Side-chain replacements in a minibinder against a DUF2922 protein

The target is a DUF2922 domain-containing protein from Bacillaceae.

Target sequence: MPYHIKVYVIGREQPIYESIRDDGDVNKAAKSIDGALTENKIVSFGVMKEDEVLVRSENVTHVEITETSKS

Starting binder sequence: QNKKLRPLPYVRVSADFLVSIAEENPGLSRQEILEKIMEIADRKAEEAGEDADYYELEEEAPDDLAERWKAFIKRYGPPDAFPDAKQ

Predicted starting complex, target first:
């Protein structure tokens, strides 16, 4: 089930990180993100071998995770 | 020693820069490496006089990046939550 992840921080209306994943477990991803934001001062988002976006967890306003219907 | 720093809400960093910082600081934990990168970005933004809520840290990608990245992942694990889709 593909899902779309958008991360938002204080002071910006647009997401500072977007990703679409199709790994079949959106609920597990949501729990992992919530845990990371709760336990860590800096949370990293990215894919292996590419740029990462490092975010101060205290500046995150919300994270949107929406399932995407197959087109 | 260090001047007043403006904490950035987020920073984009290349994989090779991340690996380089980790290699230069083998005694640091993953969180400490990430905090160090954020501090470097904060200082660079302040020195440049930029009033941005982000800063990019990039370097040329060396040919051996794949081997060094593998070592980094073995030691520190993958990115925290989203891209790995694993716990």
């Amino acid at each position: 089930m593909p899902y779309h992840i958008k991360v938002y921080v204080i002071g910006r209306e647009q997401p500072i990180y977007e990703s679409i994943r199709d790994d079949g477990d959106v609920n597990k991803a949501a729990k992992s993100i919530d845990g990371a934001l709760t336990e860590n001062k800096i949370v990293s988002f990215g894919v292996m071998k590419e740029d990462e976006v490092l975010v101060r967890s205290e500046n995150v306003t919300h994270v949107e995770i929406t399932e995407t219907s197959k087109s | 020693q260090n001047k007043k720093l403006r904490p950035l809400p987020y920073v984009r960093v290349s994989a090779d820069f991340l690996v380089s910082i980790a290699e230069e600081n083998p005694g640091l934990s993953r969180q400490e490496i990430l905090e160090k990168i954020m501090e470097i970005a904060d200082r660079k933004a302040e020195e440049a006089g930029e009033d941005a809520d982000y800063y990019e840290l990039e370097e040329e990608a060396p040919d051996d990046l794949a081997e060094r990245w593998k070592a980094f992942i073995k030691r520190y694990g993958p990115p925290d939550a989203f891209p790995d889709a694993k716990q």

All structures here, and the effect of every sequence change, are computed predictions rather than measurements.

Mutant 1. The binder replacements are A81→F + A85→E. A81 only grazes target I33 and S44, and A85 has no lasting contact. The predicted outcome is a more stable complex, and this becomes the running best. F81 lies against target I5, R21, I33 and F45 and forms backbone hydrogen bonds with S44 and G46, while E85 stays free. The ring plausibly covers a largely nonpolar patch that alanine cannot fill, although neither replacement is tested alone.

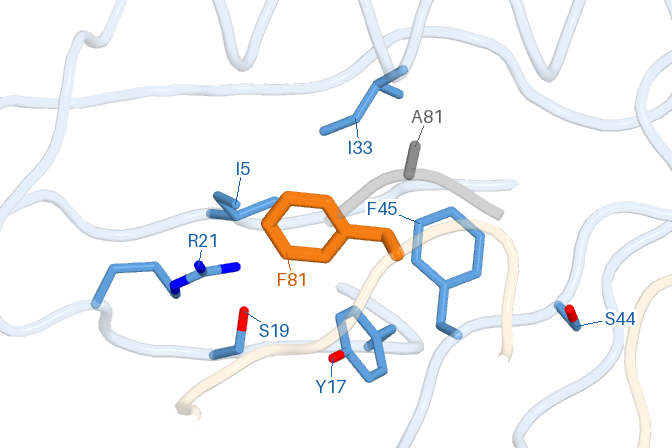
A81→F, with the old side chain gray, the new one orange, and target residues including I5, R21, I33 and F45 blue. These views use one predicted model apiece and draw its polar contacts as dashes; the discussion ignores those that don't recur across predictions.

Mutant 2. In Y10→F + K86→N, the original strand residue Y10 rests on target V9, I16 and V55, while K86 makes no regular contact. Predicted binding stays about level, and the running best stands. F10 meets target R12, I16, V53 and V55, and N86 finds no partner. The tyrosine hydroxyl appears dispensable in this setting.

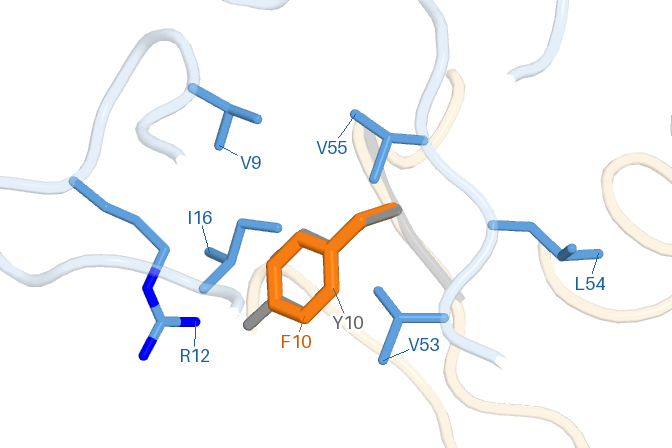
Y10→F beside target R12, I16, V53 and V55.

Mutant 3. The replacements are V11→R + F82→Y. V11 pairs its backbone with target L54; F82 touches target G46 and hydrogen-bonds through its backbone to R21. Relative to the running best, the pair is predicted to disfavor complex formation. Both positions keep their contacts, and binder A15 loses a hydrogen bond to target D51. The contacts do little to explain the decline.

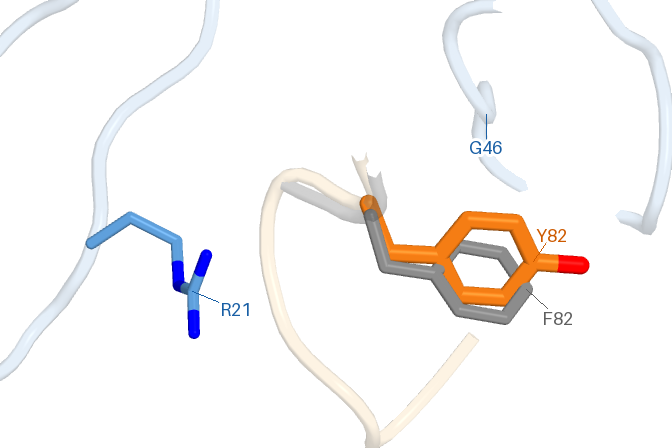
F82→Y beside target R21 and G46.

Mutant 4. In N2→D + P9→E, N2 starts out brushing target R12, while P9 contacts target V9 and N59 and pairs its backbone with R56. The computed binding call is a loss. D2 has no stable contact, E9 keeps only target V9, and binder P7 leaves target R56. Without proline's rigidity, the loop leading into the binder's strand may loosen.

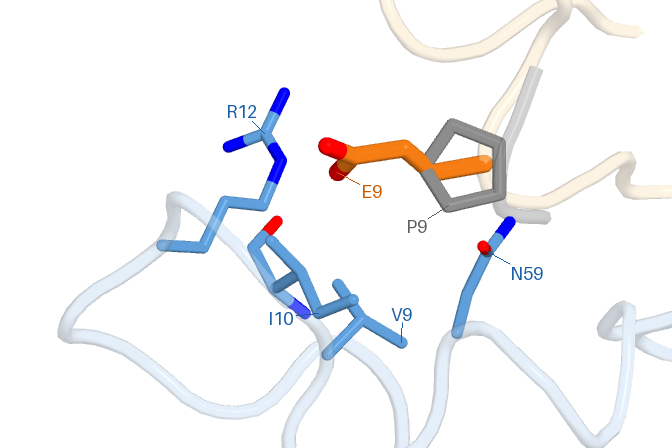
P9→E near target V9, I10, R12 and N59.

Mutant 5. The replacements are D80→Q + K86→N. D80 touches target A36 and V43 and hydrogen-bonds with S44, while K86 is unengaged. The modelled outcome is a stabilized complex, which becomes the running best. Q80 keeps backbone bonds to target S44, and N86 now hydrogen-bonds to the backbone of target V47, E50 and D51. Asparagine's amide suits exposed backbone and may anchor the binder's tail. Since N86 makes no such bonds in mutant 2, its role may depend on Q80.

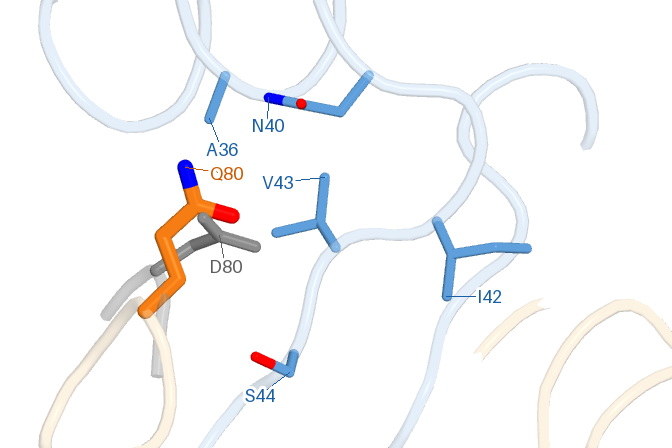
D80→Q near target A36, V43 and S44.

Mutant 6. P9→A + L34→E alters the proline beside target V9, R56 and N59 and a helix leucine lying against target I42 and L54. Predicted binding falls sharply. A9 preserves the proline's contacts. E34 keeps its neighbors and hydrogen-bonds to target S44, but sits close to target E52. A carboxylate among nonpolar groups and near a like charge is the likelier burden.

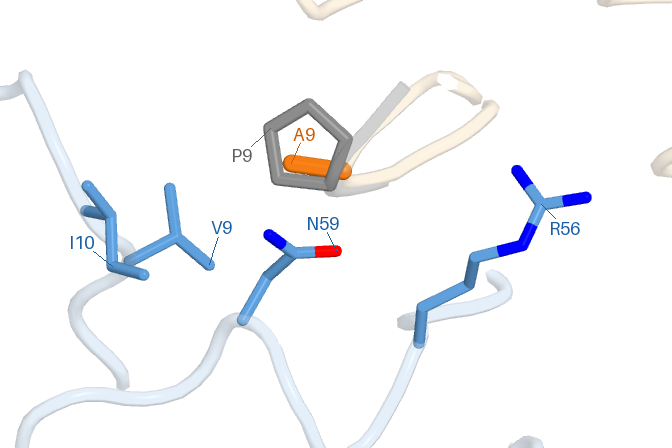
P9→A near target V9, R56 and N59.

Mutant 7. In Y54→L + P79→M, Y54 initially just skims target D51, whereas P79 sits against target F45, G46 and E52. Compared with the running best, the model strongly disfavors this complex. L54 of the binder has no persistent contact, and M79 touches target V47 and E52. Binder Q80 loses its backbone pairing with target S44, and binder R30 its salt bridge to target E52. Proline may hold this stretch in register.

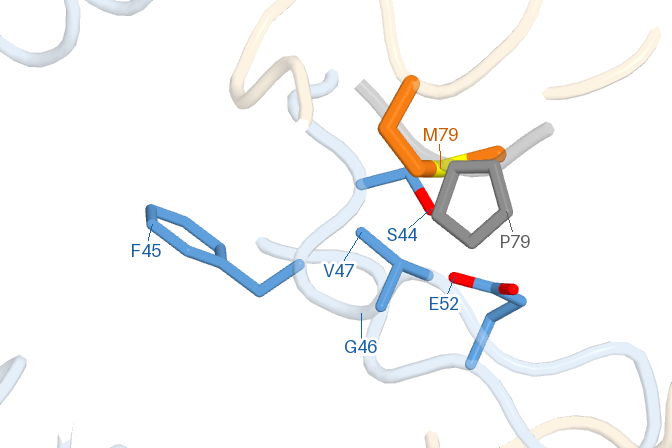
P79→M among target F45, G46, V47 and E52.

Mutant 8. Next comes Y10→F + L34→E. In the running best, Y10 hydrogen-bonds to target R12 and touches I16 and V55, while L34 covers target I42 and L54. The predicted call is a large loss. F10 gives up the hydrogen bond but adds target V9 and V53, and E34 again approaches target E52. Its recurrence from mutant 6 casts suspicion on the glutamate.

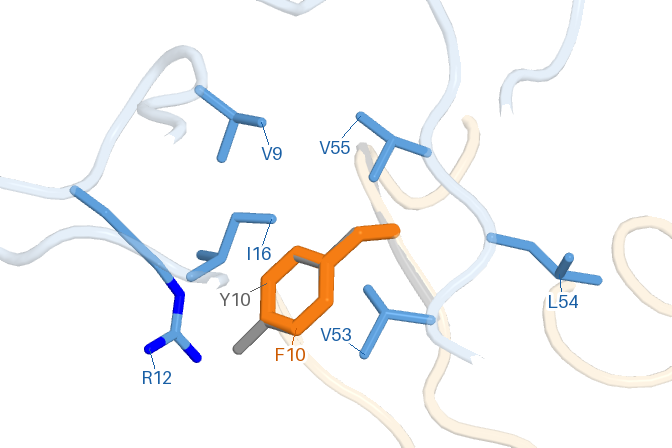
Y10→F with target V9, R12, I16, V53 and V55.

Mutant 9. Y10→F + A15→P changes the tyrosine at target R12, I16 and V55 and an alanine touching target E50. The computed outcome is a much less stable complex. F10 keeps those neighbors without the hydrogen bond, and P15 still touches target E50. Proline, lacking an amide hydrogen, may disturb the binder's first helix, though the hydroxyl could also matter more now than in mutant 2.

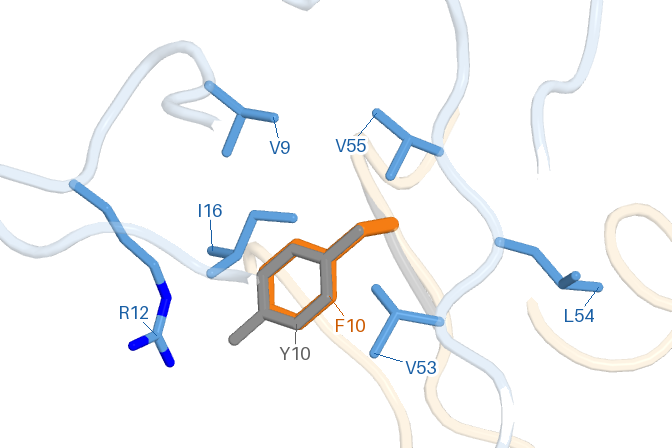
Y10→F next to target R12, I16 and V55.

Mutant 10. The replacements are Y10→K + D84→H. Y10 contacts target R12, I16 and V55, and D84 forms a salt bridge with target R21. Binding is expected to drop steeply. K10 hydrogen-bonds to the backbone of target I16 and touches V53 but leaves R12 and V55, while H84 hardly reaches R21. Losing either the ring or the charge pair could be responsible.

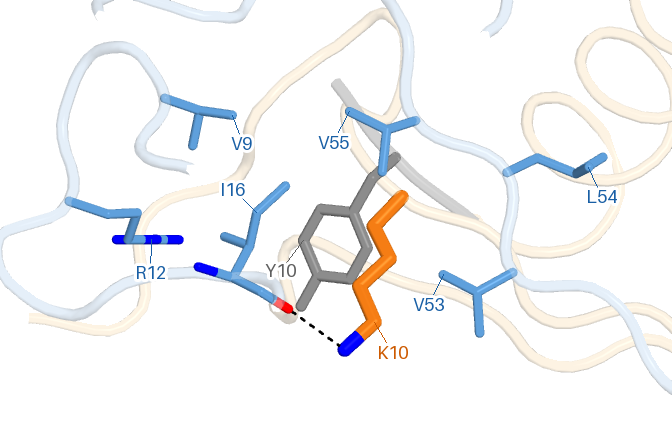
Y10→K near target R12, I16, V53 and V55.

Mutant 11. In V11→I + L34→A, V11 starts with a backbone bond to target L54, and L34 with contacts to target I42 and L54. Against the running best, the prediction disfavors complex formation. I11 adds side-chain contact with target L54, but A34 reaches only I42. The extra methylene at position 11 probably cannot make up for the missing leucine.

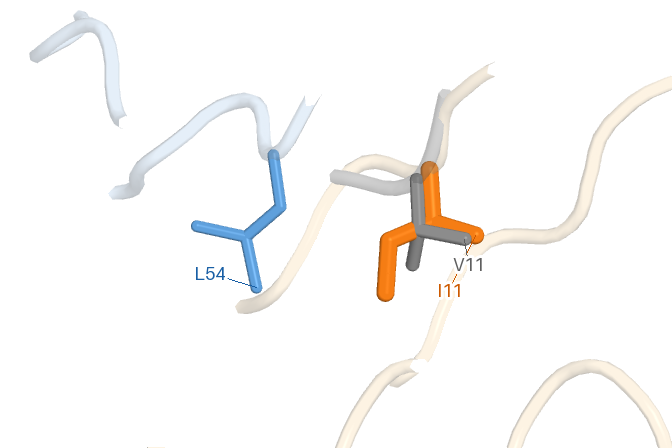
V11→I beside target L54.

Mutant 12. Y10→R + F81→L exchanges two aromatic residues: Y10, at target R12, I16 and V55, and F81, at target S32, I33, A36, V43 and F45. The modelled binding call is a heavy loss. R10 behaves like the earlier lysine, bonding to the backbone of target I16 and leaving R12 and V55. L81 retains phenylalanine's partners. A positive charge near target R12 may be unwelcome, or leucine may fill its site less well.

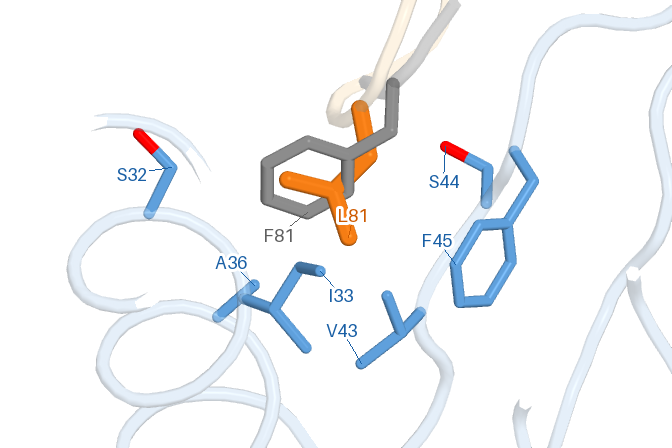
F81→L among target S32, I33, A36, V43 and F45.

Mutant 13. The replacements are P9→D + F82→D. P9 adjoins target V9, R56 and N59, and F82 now spreads across target I5, Y17, S19, R21 and F45. The predicted outcome is severe destabilization. D9 keeps its contacts and adds a hydrogen bond to target N59. D82 has only a backbone bond to target R21, which loses its salt bridge with binder D84. Uncovering the surface beneath the ring is the likelier cause.

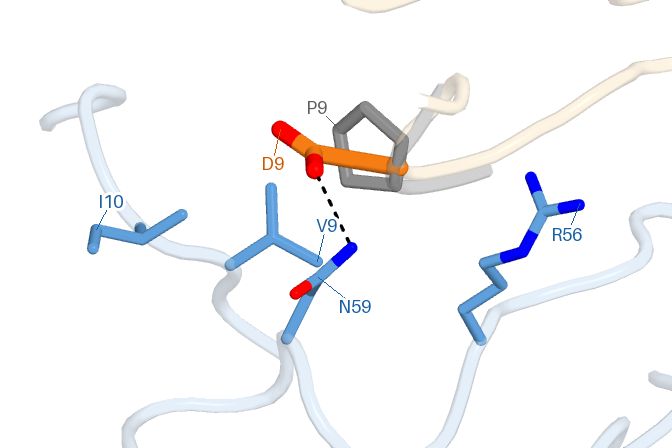
P9→D beside target V9, R56 and N59.

Mutant 14. In V13→I + P79→G, V13 initially touches target E52 and L54, pairing its backbone with E52, and P79 meets target F45, G46 and E52. Computed binding goes down greatly. The binder shifts: I13 keeps the backbone bond and target L54, G79 loses contact, and binder R12 and R30 lose their salt bridges to target D51 and E52. As in mutant 7, removing proline may unsettle the loop.

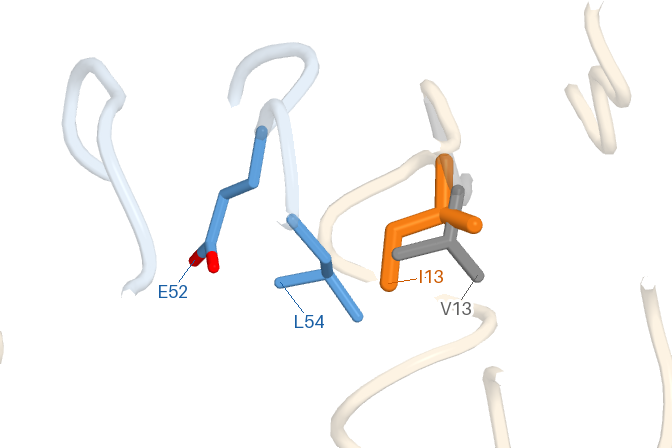
V13→I beside target E52 and L54.

Mutant 15. A15→Q + Q80→H changes the alanine at target E50 and the glutamine whose backbone bonds to target S44. Relative to the running best, complex formation is predicted to be far less favorable. Q15 adds hydrogen bonds to the backbone of target K49 and E50, and H80 gains target A36, N40 and V43. However, binder R30 loses its salt bridge to target E52, and binder P79 leaves target F45. The added contacts may come at the expense of the surrounding fit.

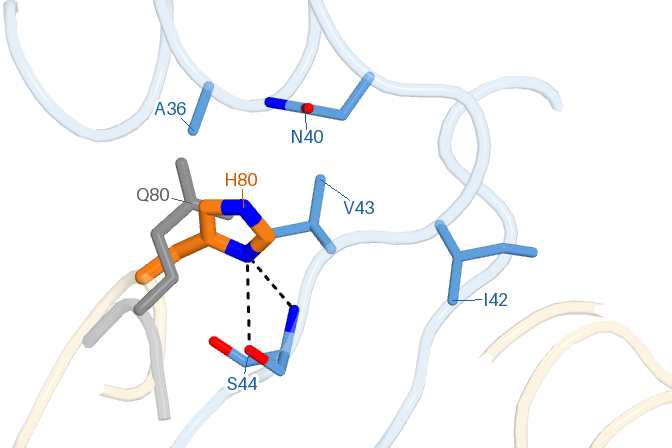
Q80→H near target A36, N40, V43 and S44.

Mutant 16. The replacements are L8→E + M38→S. L8 hydrogen-bonds through its backbone to target R56, and M38 lies across target I42, L54 and R56. The predicted call is a major loss. E8 keeps the backbone bond, but S38 scarcely reaches methionine's partners, and binder N86 loses bonds to target E50 and D51. Serine probably leaves the nonpolar patch underfilled.

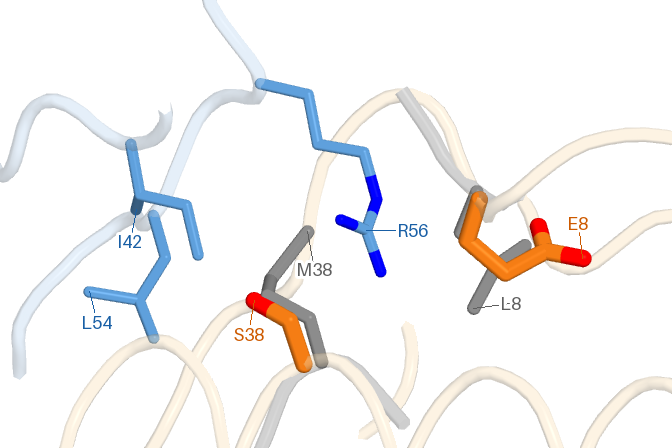
L8→E + M38→S near target I42, L54 and R56.

The best design overall is mutant 5, carrying D80→Q + A81→F + A85→E + K86→N. Its interface is confidently modelled, and its predicted binding is far better than the starting binder's.

Final binder sequence: QNKKLRPLPYVRVSADFLVSIAEENPGLSRQEILEKIMEIADRKAEEAGEDADYYELEEEAPDDLAERWKAFIKRYGPPQFFPDENQ

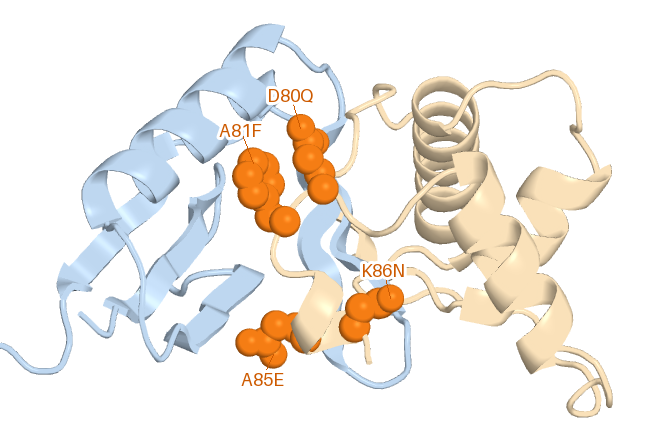
The whole final complex, with the target pale blue, the binder pale orange, and side chains that differ from the start as orange spheres.

The predictions favor a binder that pairs its backbone with two stretches of the target: binder P9, V11 and V13 with target R56, L54 and E52, and binder Q80 and F81 with target S44 and G46. Because replacements come in pairs, the side-chain preferences are inferences. They point to aromatic rings at binder 81 and 82 around target F45, tyrosine at 10 over target I16 and V55, and large nonpolar residues at 34 and 38 over target I42 and L54. Proline suits position 79, and alanine 15.

Among polar residues, the predictions favor binder D84 and E85 at target R21, binder R12 and R30 at target D51 and E52, and asparagine at 86 against the backbone around target E50. They argue against acids at binder 34 or 82, basic residues at 10, small side chains at 34 or 38, and new contacts that displace the existing salt bridges.